# A helical minibinder against a Mucilaginibacter S24 family peptidase

The starting design was a 71-residue helical minibinder set against an S24 family peptidase from Mucilaginibacter. Every structure and binding outcome described here was predicted by computer, and none came from an assay.

Target: MAVPTRVSKATDGIPMYEISATASGLEVYNDINDMQAVGRMNFPGIEDCDFALPVWGHSMYPYLENGCWVALKIIHDKKILPGEVYYIEWGDYRMYKRLLQSSNPEEVVAHSDNTTEMVGNQLKYAPFTIKIADIKKLCLVKDIHKKHNH

Starting binder: SEEEELRERLKKVPGLSPKSIEDIIQIVKNNPEGIRELIEALKKDPKSKRKVRKIVADLVDGGPPLTSFDN

The predicted pose of the binder on its target:
Amino acid sequence: MAVPTRVSKATDGIPMYEISATASGLEVYNDINDMQAVGRMNFPGIEDCDFALPVWGHSMYPYLENGCWVALKIIHDKKILPGEVYYIEWGDYRMYKRLLQSSNPEEVVAHSDNTTEMVGNQLKYAPFTIKIADIKKLCLVKDIHKKHNH
Amino acid sequence: SEEEELRERLKKVPGLSPKSIEDIIQIVKNNPEGIRELIEALKKDPKSKRKVRKIVADLVDGGPPLTSFDN
Repeated sequence: MAVPTRVSKATDGIPMYEISATASGLEVYNDINDMQAVGRMNFPGIEDCDFALPVWGHSMYPYLENGCWVALKIIHDKKILPGEVYYIEWGDYRMYKRLLQSSNPEEVVAHSDNTTEMVGNQLKYAPFTIKIADIKKLCLVKDIHKKHNH
Repeated sequence: SEEEELRERLKKVPGLSPKSIEDIIQIVKNNPEGIRELIEALKKDPKSKRKVRKIVADLVDGGPPLTSFDN
């Protein structure tokens, strides 16, 4: 059953951005603000989202599958809802993590939902703490658009 | 401690800023296998920024890097 599409006041949904490497063996890493949209996402329930990104990696499996797209809402005041999944830019890294409350209120725990992959007897994607003040970009994952495998 | 050994080895890698070193330590300090993997890589290639960043990128399972200067 097809889900009806709601059209927001912005008319065409939210822009989808794909972060890419350049040709000629050089990689240029761009701020999302410098990117051009490769498409638009327009589903009910994402009217308050700002943009969409692809899911890369495997650390948030099964919640986020590699190659899916997520609708993201930019969080400007860095108020984190414990237990929710975020796209974050921190240090030199961009990643998807579930952010959990830390005993230190200035920090959060970056948790990976994939607890099935191990290196020896330890999690491959072990949790770590990050300082909230060091987060350069914080976006709440509001919706997941999975690829259709037929 | 292995964390202190890792920190001292990371200081010897050209092009790793003190902030980058502290970020790496933050990622691995509760991950003994991650610390050991980095130490072993640095024993084999003591100055390789590339190997350090590859191991750390795999541990955080991050997307394309935010900077172009490490290629």

Binder helices 2 and 4 lay against the target's strands, with binder Ile27, Val56 and Val60 meeting an aromatic patch formed by target Trp90, Tyr93 and Phe128. Beyond helix 4, a long tail ran past target Arg94 and the loop holding His58 and Ser59. Each candidate introduced one or more binder mutations into the working design, the best design up to that point, and was compared with it.

## Helices 2 and 3

The first candidate, K19M, was predicted to reduce binding. Binder Lys19, in helix 2, had formed a salt bridge with target Asp134, whereas the uncharged methionine found no steady partner. Binder Gln26 also lost some of its hold on target Thr129. The missing charge pair was a likely cause.

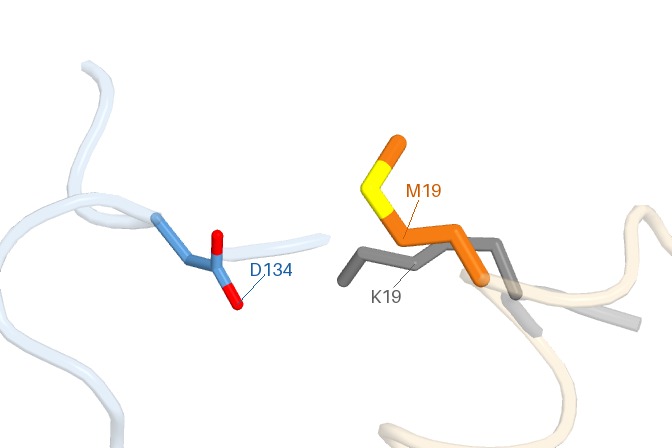
K19M near target Asp134, with the old side chain in gray, the new one in orange and target residues in blue. Throughout, dashed lines are the polar contacts of just the one model drawn; the text goes by what most predictions agree on, which may be fewer bonds.

With E33S, in helix 3, predicted affinity held steady. Serine kept the backbone hydrogen bond to target Gln122 and replaced the glutamate's packing with another hydrogen bond there. The pose shifted and binder Val60 left target Tyr93, with no net benefit.

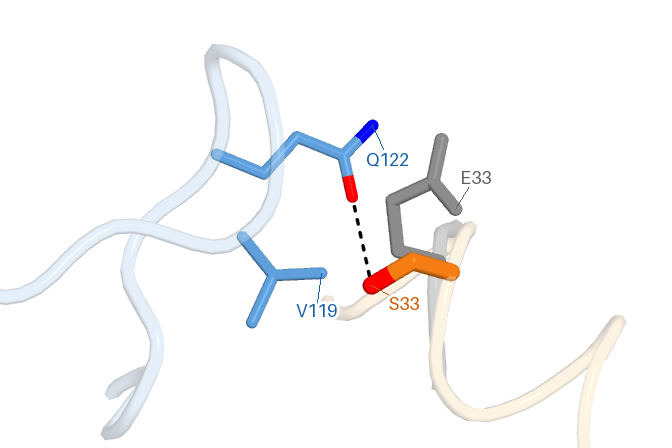
E33S with target Val119 and Gln122.

## Helix 4 and the adjoining loop

The candidate combining R53V, V56L and L59F bound more weakly than the working design in the model. Valine at 53 gave up the arginine's salt bridge and packing with target Asp92. Leucine at 56 still packed against target Tyr93, and position 59 remained marginal. The lost bridge was a plausible cause, although no mutation was tested separately.

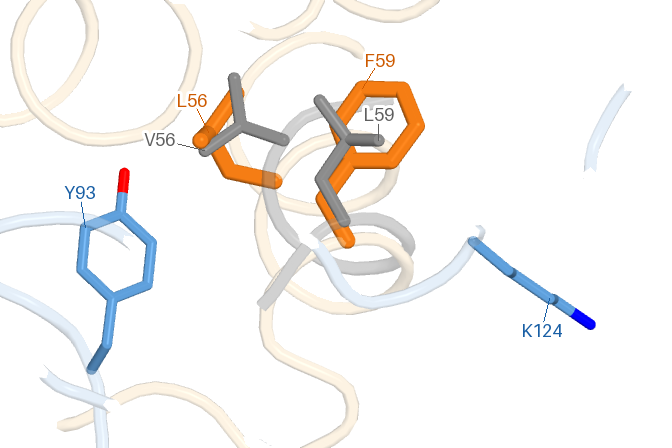
V56L and L59F with target Tyr93 and Lys124.

P65L did essentially nothing to predicted binding. The tail proline had only grazed the target, while leucine packed against target Glu89, Asp92 and Tyr93. Having a backbone NH, which proline lacks, it could also hydrogen-bond to the Asp92 backbone. Binder Leu66 lost its packing on target Arg94, perhaps offsetting these gains.

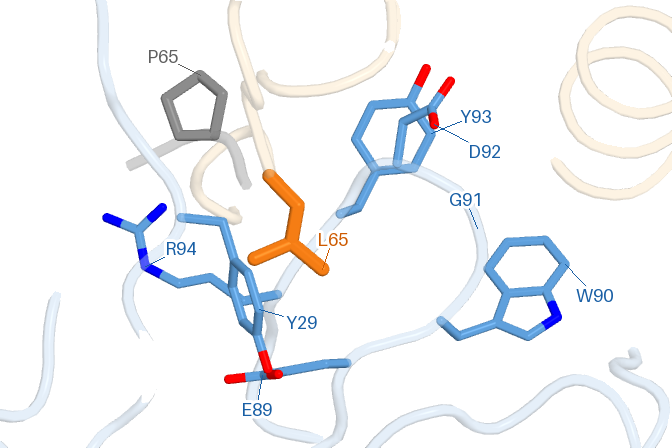
P65L with target Glu89, Asp92, Tyr93 and Arg94.

When the binder carried D61K, its predicted affinity fell sharply. Binder Asp61, just past helix 4, had accepted hydrogen bonds from the backbone of target His58 and Ser59 and had bonded to the Ser59 side chain. Lysine merely rested against target Ser59 and Tyr125. A short carboxylate suits exposed backbone NH groups, and an ammonium group cannot accept their bonds, which probably explained the drop.

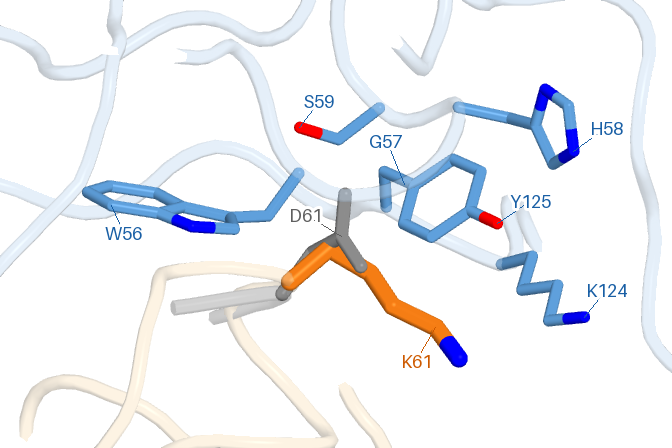
D61K with target Gly57, His58, Ser59 and Tyr125.

A candidate with K29N, V56I and P64R was computed to bind about as strongly as the working design. Position 29 stayed clear of the target, and isoleucine at 56 kept the contact with target Tyr93. Arginine at 64 lost the proline's packing on target Ile19 and Trp56 but retained the backbone hydrogen bond to target Arg94. In the shifted pose, binder Pro65 gained contacts as Leu66 lost some.

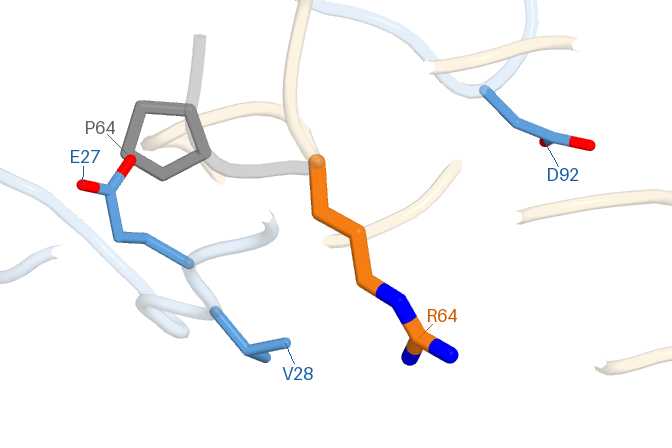
P64R with target Glu27, Val28 and Asp92, the old binder laid onto the new pose.

P64A likewise had little effect on modelled binding. Alanine only brushed target Arg94, lacking both the proline's packing and its hydrogen bond. Those contacts therefore seemed dispensable.

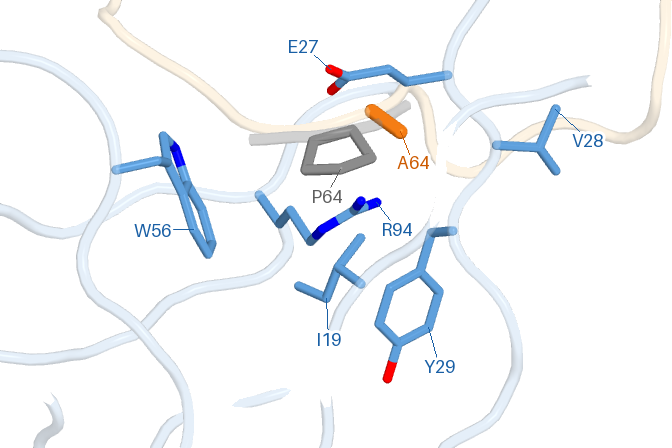
P64A with target Ile19, Trp56 and Arg94.

## The strand edge, the tail and the Gln122 loop

With Q26Y, in helix 2, expected affinity stayed level. Glutamine had hydrogen-bonded to the backbone and side chain of target Thr129. Tyrosine instead packed against target Thr129 and Lys131 and hydrogen-bonded to target Glu107, apparently an even exchange.

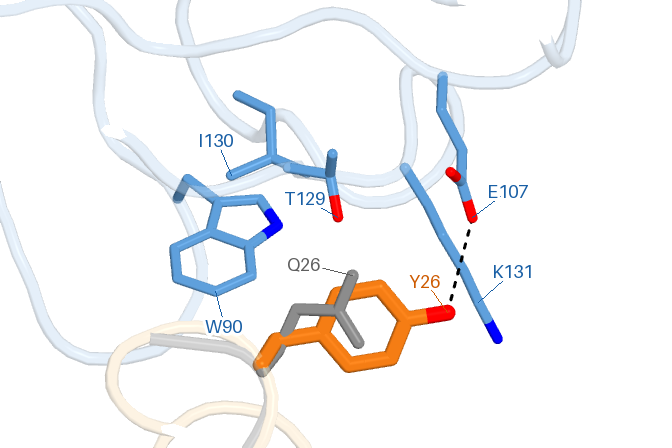
Q26Y with target Glu107, Thr129 and Lys131.

The P65Y candidate matched the working design in predicted strength. Where proline had made little contact, the ring packed against target Tyr29, Asp92, Tyr93 and Arg94, while binder Pro64 left target Trp56. As with leucine here, covering more surface brought no advantage.

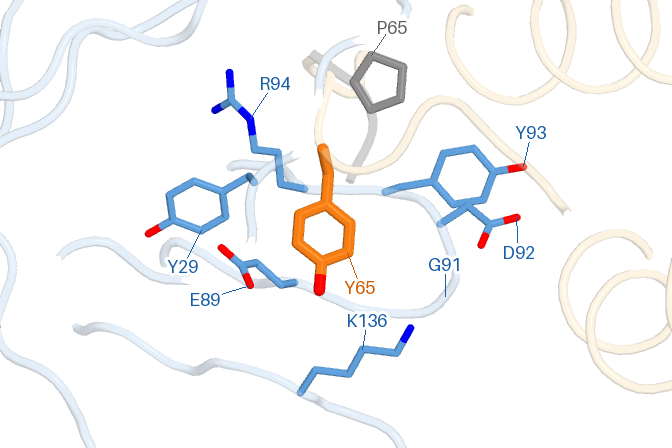
P65Y with target Tyr29, Asp92, Tyr93 and Arg94.

L66N greatly reduced predicted binding. Binder Leu66 had lain against target Glu89, Asp92, Tyr93 and Arg94, and with asparagine the complex could not be placed reliably. A polar amide may have suited this spot poorly, though there were no trustworthy new contacts to confirm it.

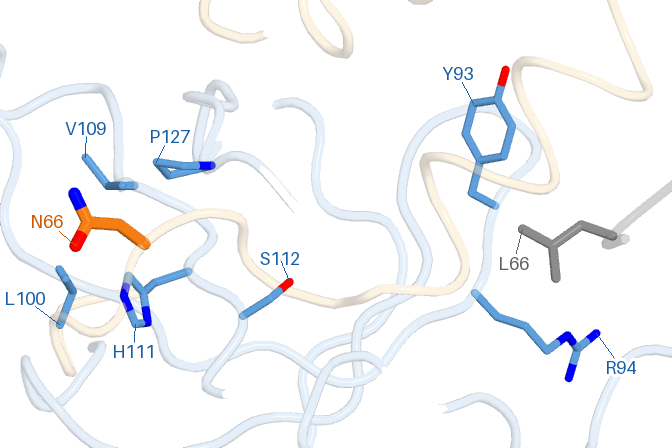
L66N laid onto the earlier design's pose, with target residues including Tyr93 and Arg94.

P32S, at the start of helix 3, left computed affinity about the same. Proline had just touched target Gln122, and serine hydrogen-bonded to it through both backbone and side chain. Such exposed bonds compete with water, which may be why they added little.

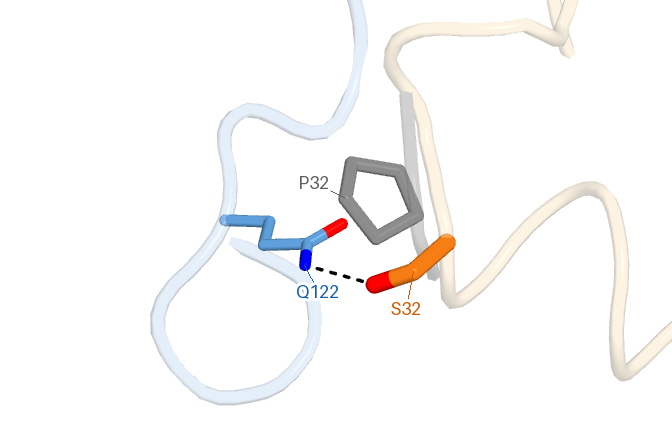
P32S with target Gln122.

The L66M candidate was predicted to bind about as well as the working design. Methionine left the leucine's site and only grazed target Ser24. Taken with the asparagine result, this suggested a preference for a hydrophobic residue, but the contacts did not explain the tolerance.

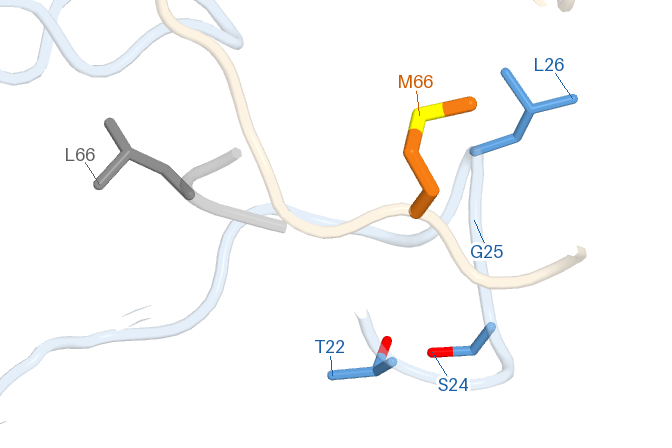
L66M with target Ser24 and Leu26, the old binder laid onto the new pose.

## The tail and the surroundings of Asp92

T67S improved predicted binding, and this candidate became the working design. Threonine had lightly touched target Tyr29 and Asp92, and serine, one methyl group smaller, grazed only Asp92. Binder Val60 lost its packing on target Phe128, as did Leu66 on target Arg94. These contacts offered no clear reason for the gain.

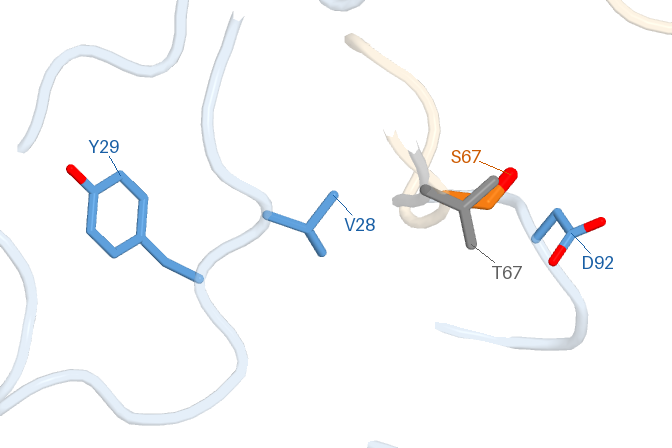
T67S with target Val28, Tyr29 and Asp92.

With N31L, P32S and V56A together, modelled affinity dropped steeply. Binder Asn31 had packed against target Ala126, Pro32 against target Gln122 and Val56 against target Tyr93, but the new complex had no dependable arrangement. P32S had been tolerated alone in the earlier background, so suspicion fell on the other mutations, without separating them.

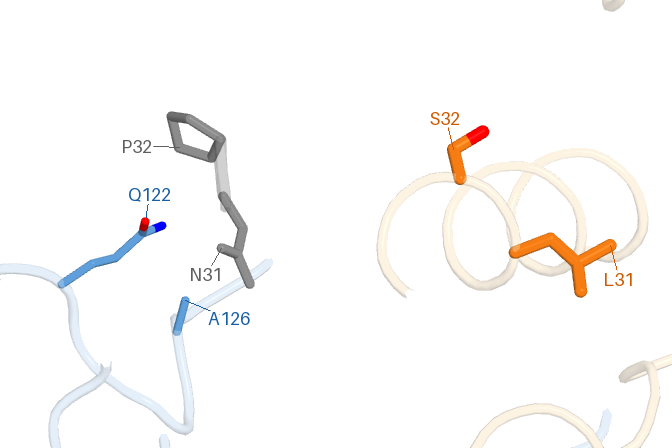
N31L and P32S laid onto the earlier design's pose, with target Gln122 and Ala126.

The S68V candidate was computed to bind more weakly than the working design. Serine had skimmed target Leu26, whereas valine packed against target Glu27 and Val28. Although some packing returned elsewhere, binder Leu66 lost a backbone hydrogen bond it had been making with target Asp92. The branched side chain may have drawn the tail into a less favorable position.

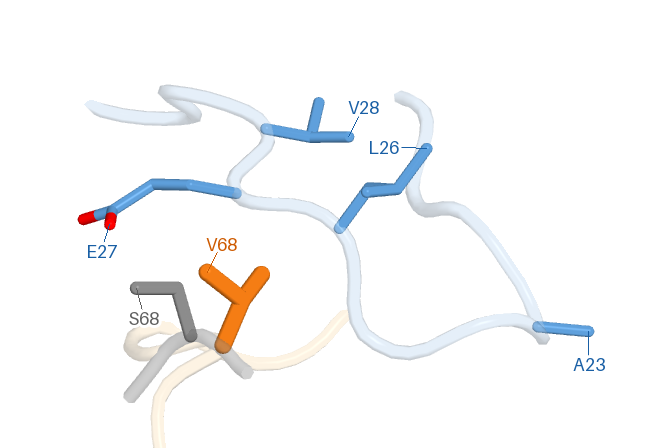
S68V with target Leu26, Glu27 and Val28.

## The helices over the aromatic patch

A57F, in helix 4, made essentially no difference to predicted binding. Alanine had made no steady contact, and phenylalanine reached target Tyr93. This aromatic contact was accommodated but was not enough for a gain.

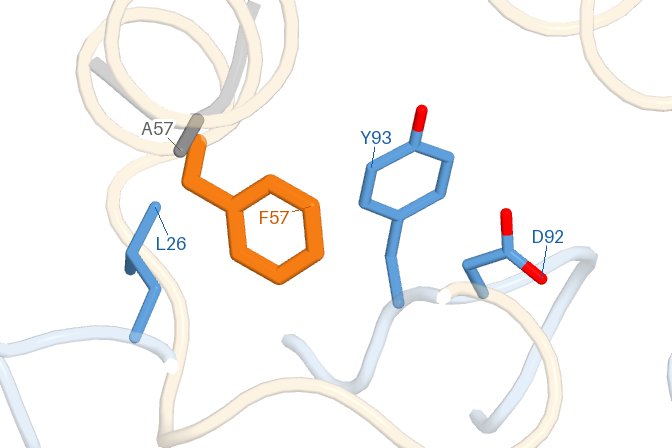
A57F with target Leu26, Asp92 and Tyr93.

When the binder carried D23N, Q26R and A57F, its predicted affinity rose, and all were carried forward. Asparagine at 23 kept the packing on target Trp90 while removing a negative charge from beside an acidic surface. Position 26 had been hydrogen-bonding to target Thr129. Arginine kept that bond, added one to the Thr129 backbone, packed against target Trp90 and formed a salt bridge with target Glu107, despite the like charge of target Lys131 nearby. Phe57 again met target Tyr93. Since A57F alone had been neutral, the helix 2 mutations probably contributed, but neither could be credited individually.

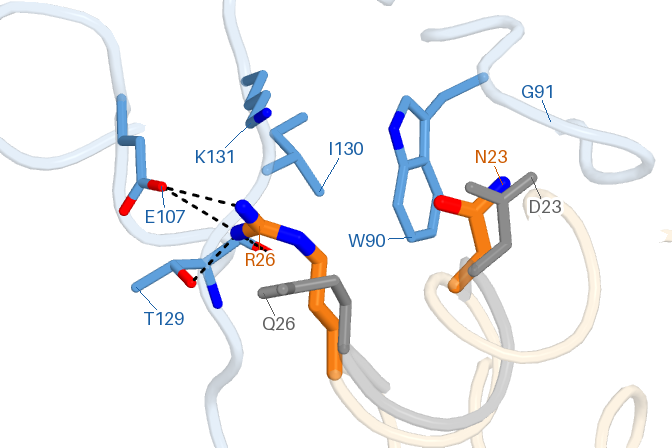
Q26R and D23N with target Trp90, Glu107, Thr129 and Lys131.

The I27M candidate bound far more weakly than the working design in the prediction. Methionine touched the same target residues as isoleucine, namely Trp90, Tyr93 and Phe128, but binder Arg26 lost its packing on target Thr129 and binder Val60 left Tyr93. The compact, branched isoleucine may have seated the helices in a way the longer, flexible chain could not.

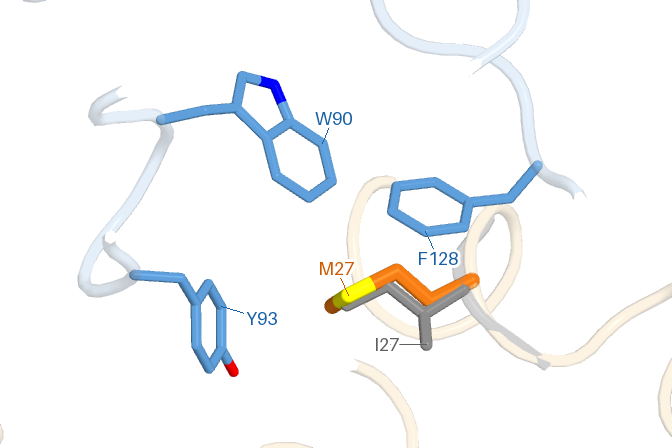
I27M with target Trp90, Tyr93 and Phe128.

S20E, in helix 2, improved modelled binding and was kept. Serine had hydrogen-bonded to target Asp92, whereas glutamate made no steady contact, and binder Val60 regained its packing on target Met95. Glutamate favors helices more than serine does and might have stabilized this one, but the contacts left the gain largely unexplained.

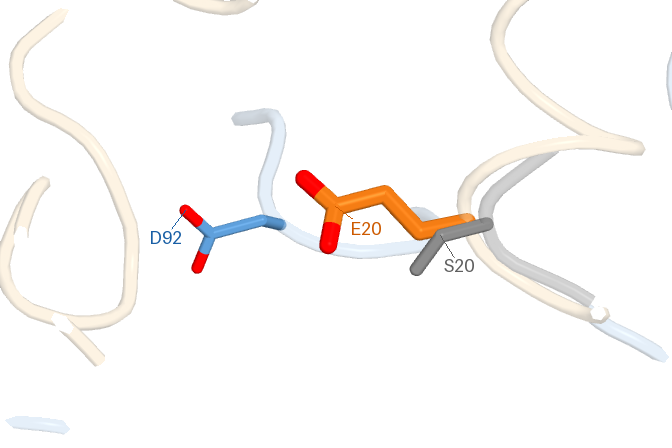
S20E near target Asp92.

## What the target wants

The best design carried S20E, D23N, Q26R, A57F and T67S. It was predicted to bind far better than the starting design, with a confidently modelled interface.

Final binder: SEEEELRERLKKVPGLSPKEIENIIRIVKNNPEGIRELIEALKKDPKSKRKVRKIVFDLVDGGPPLSSFDN

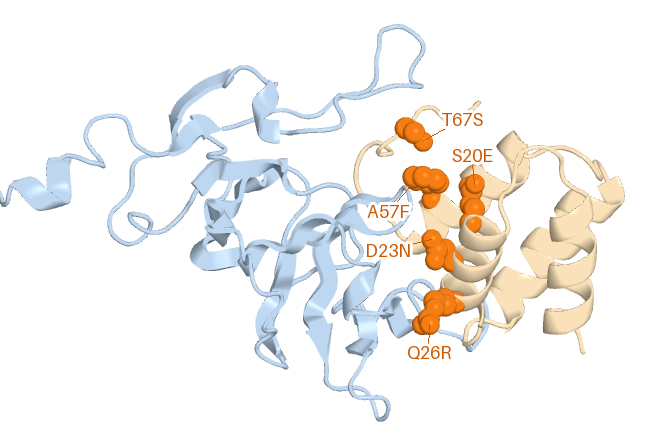
The final complex, with the target in pale blue, the binder in pale orange and the side chains that differ from the start as orange spheres.

The predictions favored a hydrophobic center, with binder Ile27 against target Trp90, Tyr93 and Phe128, supported by Val60 and an aliphatic residue at 56. They also favored binder Asp61 accepting hydrogen bonds from the target's His58 and Ser59 loop, and a hydrophobic residue at binder position 66. Around the rim, the preferred design paired binder Lys19 with target Asp134, Arg53 with target Asp92 and Arg26 with target Glu107. Arg26 was supported only in combination with Asn23 and Phe57. Binder Glu20 and Ser67 were each favored for less evident reasons.

The predictions argued most strongly against lysine at binder position 61, methionine at 27, asparagine at 66 and the combination of N31L, P32S and V56A. Removing the charge at 19 or placing valine at 68 was also unfavorable. Binder positions 32, 33, 64 and 65 tolerated change, but new contacts there did not by themselves strengthen predicted binding.